# An antibody Fv against a carboxymuconolactone decarboxylase family protein

The starting design is a 229-residue antibody Fv set against a largely helical site on a carboxymuconolactone decarboxylase family protein from Sphingomonadaceae.

Target sequence, possibly a single domain: MSEEMRRATGRQTFEEILGLPAGDPATPLMVAAQDFVFAEVWNRPGLDRRSRRWITLASVAAAGSPTAIHAYALAGLASGDLTMPELREFTLQFAIFQGFPKAVEVERILDEIARAQEDQLL

Starting design: VH: EVQLVESGGGLVQPGGSLRLSCAASGFKVYDYIIHWVRQAPGKGLEWVASINKKYSVAYYADSVKGRFTISADTSKNTAYLQMNSLRAEDTAVYYCARDGDNDYGDRGLAYWGQGTLVTVSS VL: DIQMTQSPSSLSASVGDRVTITCRASQSVFSYLAWYQQKPGKAPKLLIYSASTLQSGVPSRFSGSRSGTDFTLTISSLQPEDFATYYCQQGESPRWTFGQGTKVEIK

Modelled complex:
Amino acid sequence: MSEEMRRATGRQTFEEILGLPAGDPATPLMVAAQDFVFAEVWNRPGLDRRSRRWITLASVAAAGSPTAIHAYALAGLASGDLTMPELREFTLQFAIFQGFPKAVEVERILDEIARAQEDQLL
Amino acid sequence: EVQLVESGGGLVQPGGSLRLSCAASGFKVYDYIIHWVRQAPGKGLEWVASINKKYSVAYYADSVKGRFTISADTSKNTAYLQMNSLRAEDTAVYYCARDGDNDYGDRGLAYWGQGTLVTVSS
Amino acid sequence: DIQMTQSPSSLSASVGDRVTITCRASQSVFSYLAWYQQKPGKAPKLLIYSASTLQSGVPSRFSGSRSGTDFTLTISSLQPEDFATYYCQQGESPRWTFGQGTKVEIK
Repeated sequence: MSEEMRRATGRQTFEEILGLPAGDPATPLMVAAQDFVFAEVWNRPGLDRRSRRWITLASVAAAGSPTAIHAYALAGLASGDLTMPELREFTLQFAIFQGFPKAVEVERILDEIARAQEDQLL
Repeated sequence: EVQLVESGGGLVQPGGSLRLSCAASGFKVYDYIIHWVRQAPGKGLEWVASINKKYSVAYYADSVKGRFTISADTSKNTAYLQMNSLRAEDTAVYYCARDGDNDYGDRGLAYWGQGTLVTVSS
Repeated sequence: DIQMTQSPSSLSASVGDRVTITCRASQSVFSYLAWYQQKPGKAPKLLIYSASTLQSGVPSRFSGSRSGTDFTLTISSLQPEDFATYYCQQGESPRWTFGQGTKVEIK
């Protein structure tokens, strides 16, 4: 795969996974994310996209990043890969191994997403 | 009862435009992913586009990307397919369809309209 | 895009026959595969989703199975109402694809 094709694949996959426009990467970290994480890892056939979403969500929730939790939970919902009832079950499962304080933060973010979507309907 | 009713098909010349409508009842278009699937005369099914209106995410088949736009109007509970730069190969019956109950994962396209015919001919 | 190749393209069978239709994905779609039935002039009808789960209201003579990238729809005892065209559809990719279809005709 040429460097141009890898970059194009990475942009397409980024947009499909996150539901956000892909820009041109400005830093070595963002180049690595687009050209390797999204162009290759998310497209590897050994694990389905839905499973990769659960692993990613568990990882960012454990890291305690509210921004990343929000981004990946919203992306899972928007793509249709995940549902809100499943995310509630995820939060319970997550609490067992990461504790209630982090799980309550995940739940608070899910509540923010749900309220934002109901408000947009009005 | 869940129902989908397509309209707006007809005869159009190559290069022309047409807008299809998918009027929904028994559910809110805002809450589900709506799909367009087409079938050329004597041919198989081809997925065209999908929209998740709640999260403003749409996907397109490569054959229509850049020419077709899927949208939805929540106040009219109707999805649309704007078709521009029409070609003879776009001649087909166009169906709109909805996922089954999305509470727990992928359920396929459980609900279909009866279709509307688009003919692209000189 | 993920290509779905159905075989056979058509078959003739008698009422009571066991019918098997296959669908091969060009890469793994895991179990994100659905089967549809379509009769002339009608919209498709969902039979099976998630490779092997029977849709509500579909007779138990229909079943689906997976072996790697190969998927099988089986009709255990063909009935007069089962003469139709059958399609598989993968849902792993956000850009969904259908197989070309298999027409089941009366012998």

Numbering runs sequentially along each chain. H: and L: mark the antibody's heavy and light chains, and unprefixed residues belong to the target. All structures and binding effects here are computed and await experimental testing.

The heavy chain's CDR-H2 loop rests on Leu74, Leu77, Ala78 and Gln117, while H:Tyr30 reaches Gln117 and Leu121. The light chain covers the target's Gly46–Asp48 loop and neighbouring Arg49 and Arg50, and L:Arg95 forms a salt bridge with Glu16. This design is the initial running best.

## Candidate 1: L:Y32W

L:Tyr32, in CDR-L1, hydrogen-bonds to Asp48 and packs against Asp48 and Arg50. With tryptophan in its place, the candidate scores far below the start and has no reliable pose. Tryptophan is aromatic too, but it is bulkier and lacks the hydroxyl that probably suits the Asp48 carboxylate.

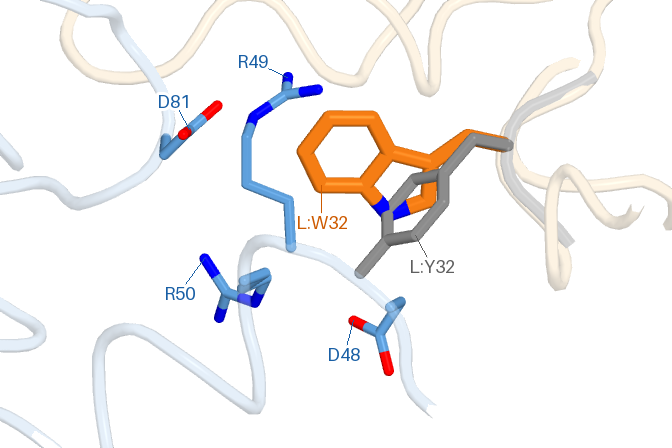
L:Y32W overlaid on the earlier pose near Asp48 and Arg50, with the old side chain gray, the new one orange and target residues blue. The close-ups each come from a single predicted structure, whose polar contacts are dashed; only those that persist from model to model count as bonds in the text.

## Candidate 2: L:P94I

L:Pro94, in CDR-L3, lies against Glu16 and Arg49. Predicted binding is improved by isoleucine, and this becomes the running best.

L:Ile94 touches the same partners. Elsewhere, H:Tyr59 loses its hydrogen bond to the Glu16 backbone, H:Asp103 loses its backbone bond to Thr83, and L:Tyr32 stops packing on Arg50. The contacts alone do not explain the gain, though a branched hydrocarbon may fit better against the aliphatic stems of Glu16 and Arg49.

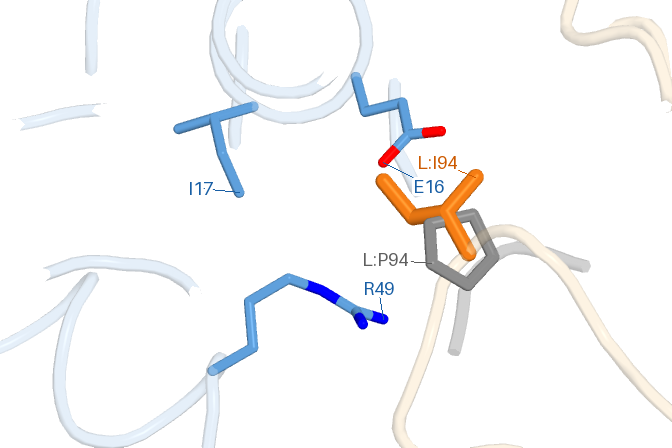
L:P94I beside Glu16, Ile17 and Arg49.

## Candidate 3: L:G91L and L:S93T

Both original CDR-L3 residues only graze Arg49. The double mutation scores far below the running best, and its placement is uncertain. Added bulk may crowd or reshape the loop, but either mutation could be responsible.

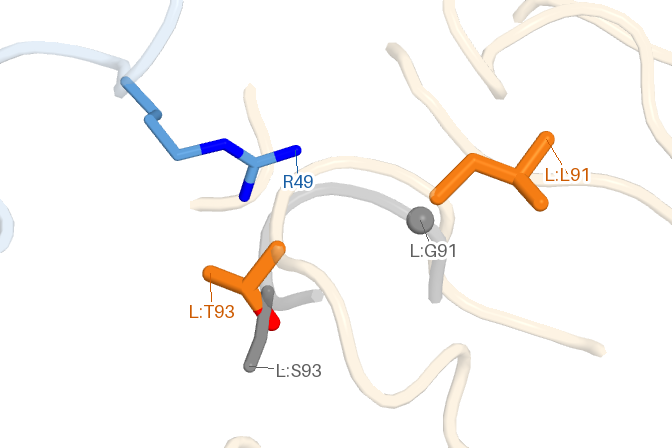
L:G91L and L:S93T overlaid on the earlier pose near Arg49.

## Candidate 4: H:S56K and L:Y32G

H:Ser56, in CDR-H2, brushes Gln120, while L:Tyr32 packs against Asp48 and hydrogen-bonds to it. Predicted binding is greatly reduced, with no dependable pose. Glycine removes the side chain that holds Asp48, a plausible cause, although the lysine may contribute.

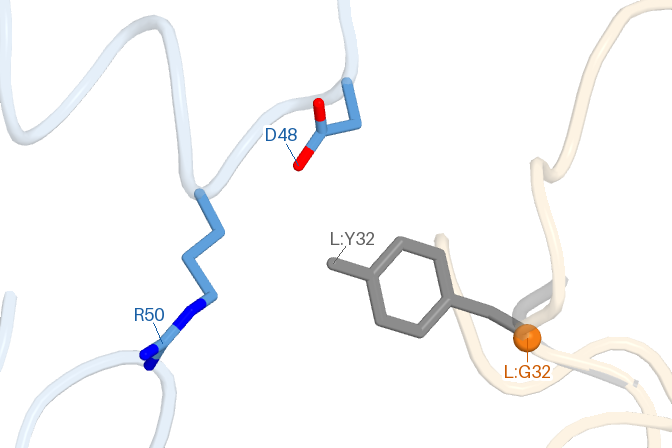
L:Y32G overlaid on the earlier pose near Asp48 and Arg50.

## Candidate 5: L:I94Q

Glutamine replaces the isoleucine that rests on Glu16 and Arg49. This candidate scores far below the running best and finds no convincing placement. Although both neighbours are charged, the position appears to favor nonpolar packing over a flexible amide.

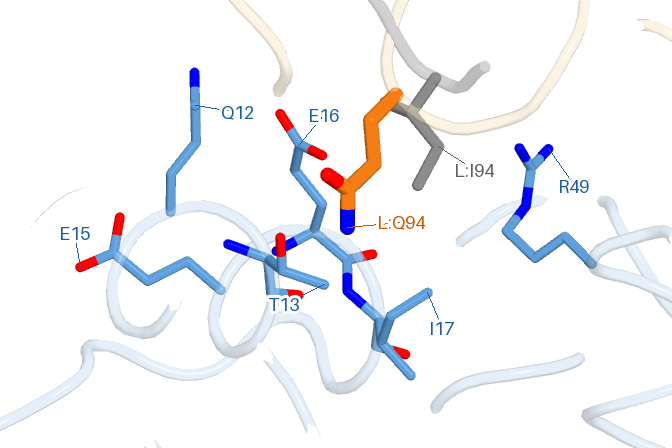
L:I94Q overlaid on the earlier pose near Glu16, Ile17 and Arg49.

## Candidate 6: H:R107K

H:Arg107, in CDR-H3, has no lasting contact with the target, and lysine preserves its charge. Predicted binding is sharply reduced, and the pose becomes uncertain. Target contacts offer no explanation; the arginine may support the antibody's own loop structure.

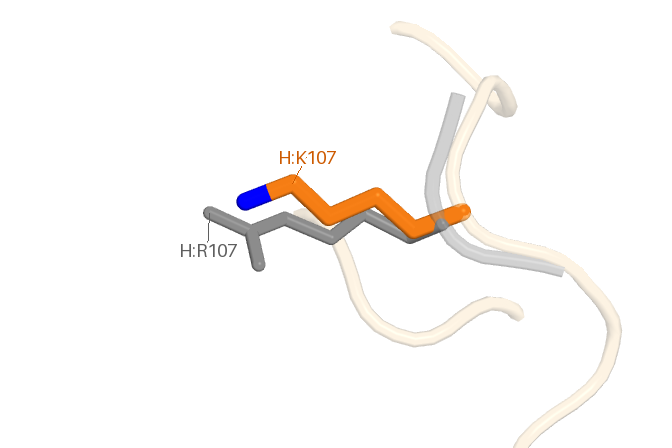
H:R107K overlaid on the earlier pose, with no target residue near enough to draw.

## Candidate 7: H:Y55D and L:Y32K

H:Tyr55, in CDR-H2, covers Leu74, Leu77, Ala78 and Gln117, and L:Tyr32 holds Asp48. With both mutated, the design scores far below the running best and cannot be placed reliably. Aspartate is a poor match for a mostly hydrophobic patch, and lysine gives up a ring even if it could pair with Asp48. Their effects cannot be separated.

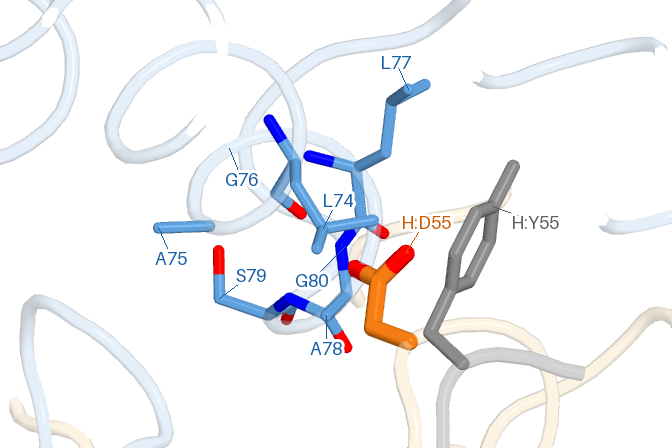
H:Y55D overlaid on the earlier pose near Leu74, Leu77 and Ala78.

## Candidate 8: H:N52I and L:F30N

H:Asn52 touches Ala78 and hydrogen-bonds to its backbone, while L:Phe30 lies across Gly46, Leu47 and Asp48. Predicted binding is much reduced, and no trustworthy pose emerges. Isoleucine's side chain cannot hydrogen-bond, and asparagine offers less surface than phenylalanine, so either loss could matter.

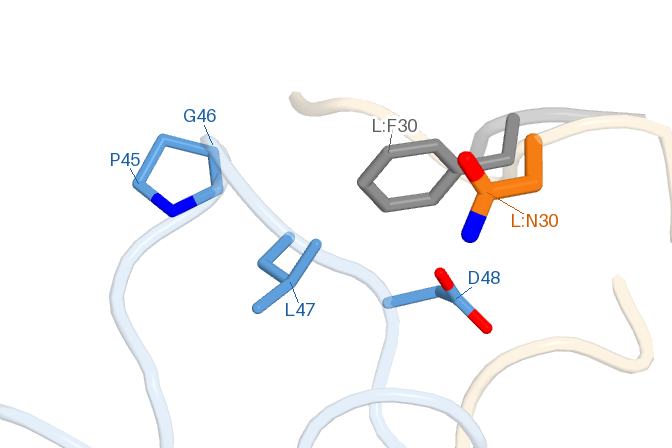
L:F30N overlaid on the earlier pose near Gly46, Leu47 and Asp48.

## Candidate 9: L:G91Y

Tyrosine replaces the glycine at the fringe of Arg49. The result scores far below the running best, without a settled pose. Taken with candidate 3, this suggests that position 91 has little room or needs glycine's backbone freedom.

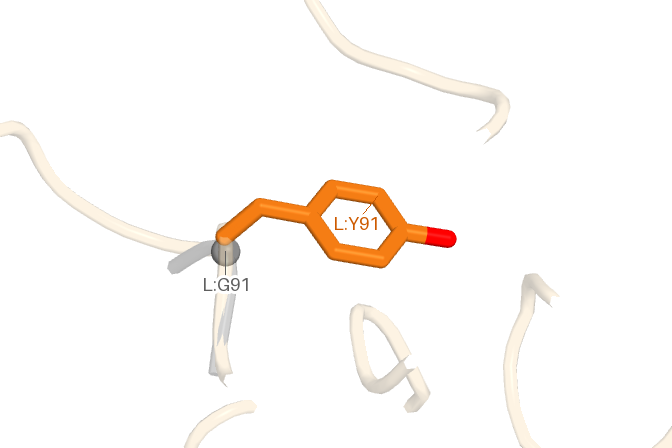
L:G91Y overlaid on the earlier pose, with no target residue near enough to draw.

## Candidate 10: H:S56A

This mutation removes the hydroxyl from H:Ser56, which only skims Gln120. Predicted binding is essentially unchanged, and the running best stays. Alanine makes no steady target contact, so the hydroxyl seems dispensable.

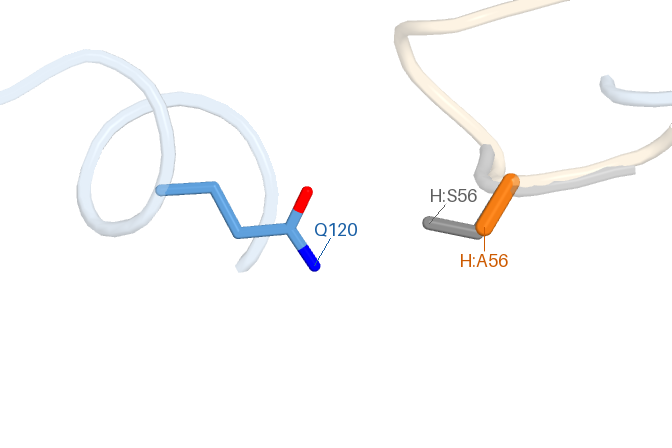
H:S56A near Gln120.

## Candidate 11: H:I33T and H:V57A

H:Ile33, in CDR-H1, lightly touches Ala78, Ser79 and Gly80, and H:Val57 packs against Ala78. The pair scores below the running best. H:Ala57 still reaches Ala78, but H:Thr33 has no steady contact, and H:Asn52 loses its bond to the Ala78 backbone. Together, the smaller side chains may loosen the support around that bond.

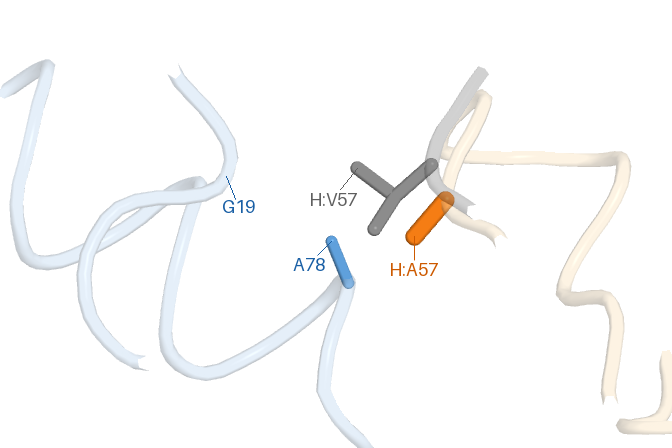
H:V57A near Gly19 and Ala78.

## Candidate 12: H:Y59H

In the running best, H:Tyr59 of CDR-H2 leans on Glu16 and Ser79. Histidine leaves predicted binding about the same and is not carried forward. The smaller ring keeps only the Glu16 contact, while H:Asp103 regains its backbone bond to Thr83. These changes may offset each other.

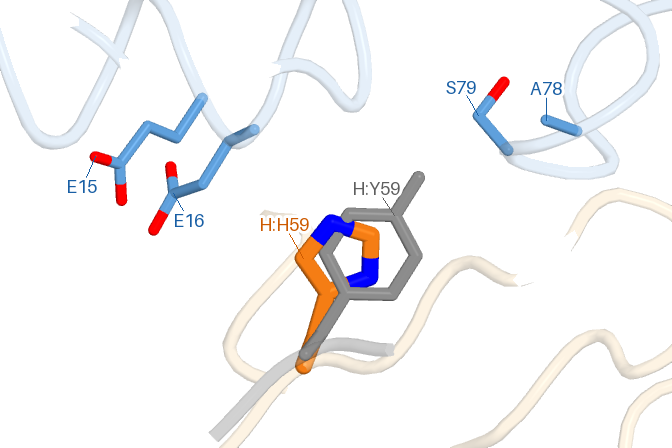
H:Y59H beside Glu16 and Ser79.

## Candidate 13: H:Y59E and L:S93W

H:Tyr59 contacts Glu16 and Ser79, whereas L:Ser93 just reaches Arg49. This combination scores far below the running best and has no credible pose. Glutamate could repel Glu16, and tryptophan could crowd CDR-L3, but neither is tested alone.

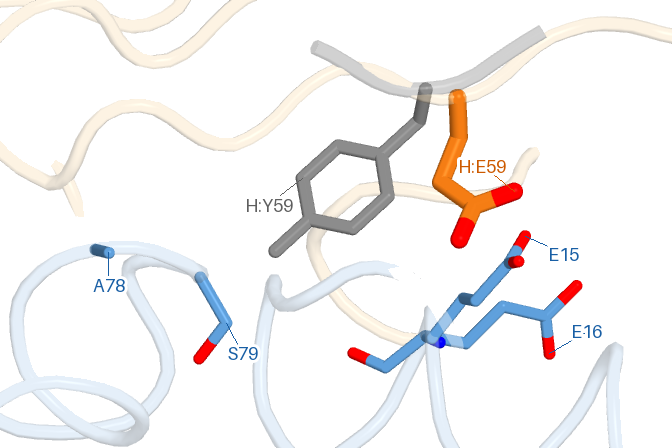
H:Y59E overlaid on the earlier pose near Glu15, Glu16 and Ser79.

## Candidate 14: H:D99K and L:R95H

H:Asp99, in CDR-H3, makes no steady target contact. L:Arg95, in CDR-L3, packs against Gln12 and Glu16 in the running best, without its original salt bridge. Predicted binding is improved, and both mutations join L:P94I in the new running best.

L:His95 hydrogen-bonds to Glu16, while H:Lys99 still has no stable partner on the target. H:Asp103 recovers its backbone bond to Thr83 and now packs against Pro85. A compact histidine may engage Glu16 more precisely, and the charge reversal may reposition CDR-H3, but the gain can be credited only to the pair.

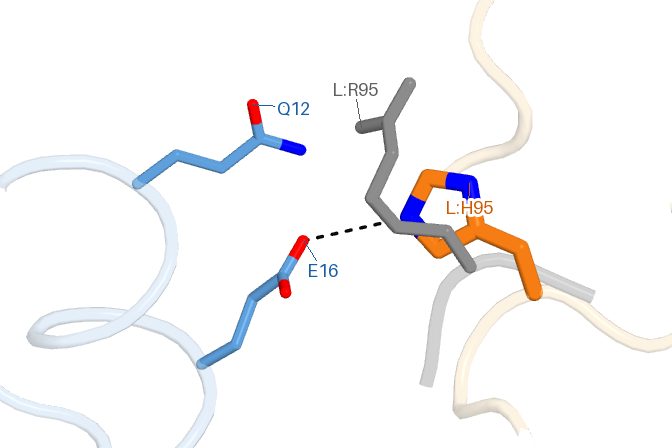
L:R95H beside Gln12 and Glu16.

## Candidate 15: H:Y55I

Isoleucine replaces the tyrosine spanning Leu74, Leu77, Ala78 and Gln117. The candidate scores far below the running best. H:Ile55 keeps the hydrophobic partners but misses Gln117, and added packing of H:Asn52 on Ala78 does not compensate. Hydrophobicity alone seems insufficient, so the ring's reach and breadth probably matter.

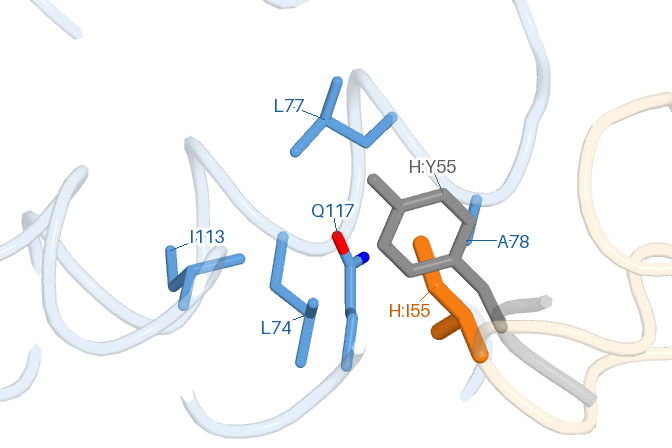
H:Y55I among Leu74, Leu77, Ala78 and Gln117.

## Candidate 16: L:I94E and L:H95Y

L:Ile94 packs against Glu16 and Arg49, and L:His95 hydrogen-bonds to Glu16. Mutating both greatly reduces predicted binding.

L:Glu94 forms a salt bridge with Arg49 but sits close to the like charges of Glu16 and Asp81. L:Tyr95 keeps a hydrogen bond to Glu16 and packs against it, while H:Tyr59 loses Ser79. Repulsion and lost nonpolar packing may outweigh the salt bridge, consistent with candidate 5, though the tyrosine could also contribute.

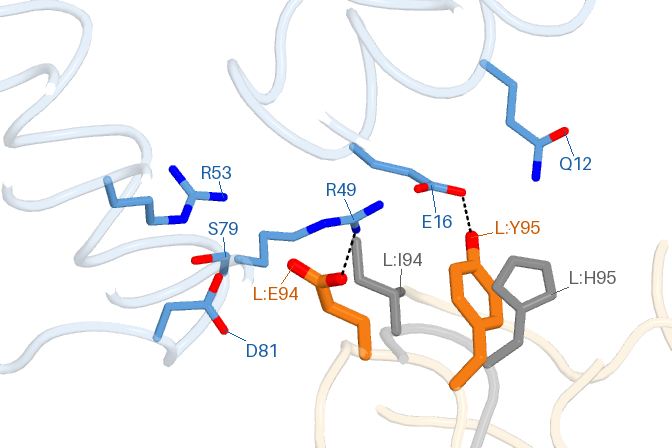
L:I94E and L:H95Y near Glu16, Arg49 and Asp81.

## Candidate 17: L:E92D

L:Glu92, in CDR-L3, packs against Asp48 despite their shared charge. Its backbone hydrogen-bonds to Arg49, and its side chain bonds to the Arg49 backbone. Aspartate scores below the running best. Only the bond from its own backbone survives, suggesting that glutamate's extra reach is worth the nearby repulsion.

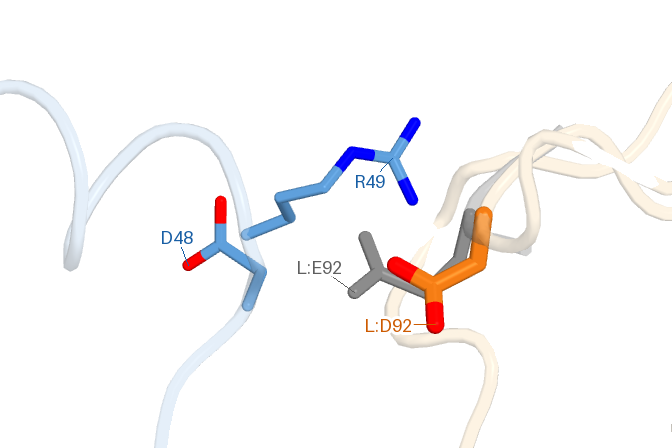
L:E92D beside Asp48 and Arg49.

## The best design and what the target wants

Candidate 14 is the overall best, carrying L:P94I, H:D99K and L:R95H. It scores far above the start, and its predicted interface is moderately confident.

Final design: VH: EVQLVESGGGLVQPGGSLRLSCAASGFKVYDYIIHWVRQAPGKGLEWVASINKKYSVAYYADSVKGRFTISADTSKNTAYLQMNSLRAEDTAVYYCARKGDNDYGDRGLAYWGQGTLVTVSS VL: DIQMTQSPSSLSASVGDRVTITCRASQSVFSYLAWYQQKPGKAPKLLIYSASTLQSGVPSRFSGSRSGTDFTLTISSLQPEDFATYYCQQGESIHWTFGQGTKVEIK

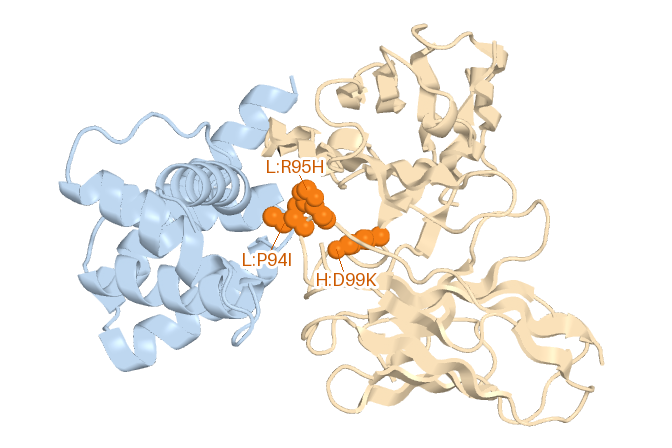
The whole final complex, with the target pale blue, the binder pale orange and side chains that differ from the start as orange spheres.

On the heavy chain, the predictions favor a broad aromatic at H:Tyr55, spanning the Leu74–Ala78 patch and Gln117. Beside it, they favor keeping H:Asn52 bonded to the Ala78 backbone, with H:Ile33 and H:Val57 around it. In CDR-H3, H:Asp103, H:Tyr104 and H:Gly105 meet Thr83, Pro85 and Glu86, though these positions are never varied. Alanine at H:56 and histidine at H:59 are tolerated.

On the light chain, the predictions favor L:Phe30 and L:Tyr32 at the Asp48 loop, a full-length L:Glu92 reaching Arg49, and nonpolar L:Ile94 against Glu16 and Arg49. They also favor L:His95 as a hydrogen-bond partner for Glu16, at least alongside H:Lys99.

The predictions argue against bulk at L:91, polar or acidic side chains at L:94, and replacing either H:Tyr55 or L:Tyr32. Even conservative mutations such as L:E92D and H:R107K reduce predicted binding, so a side chain's length and shape deserve as much attention as its charge.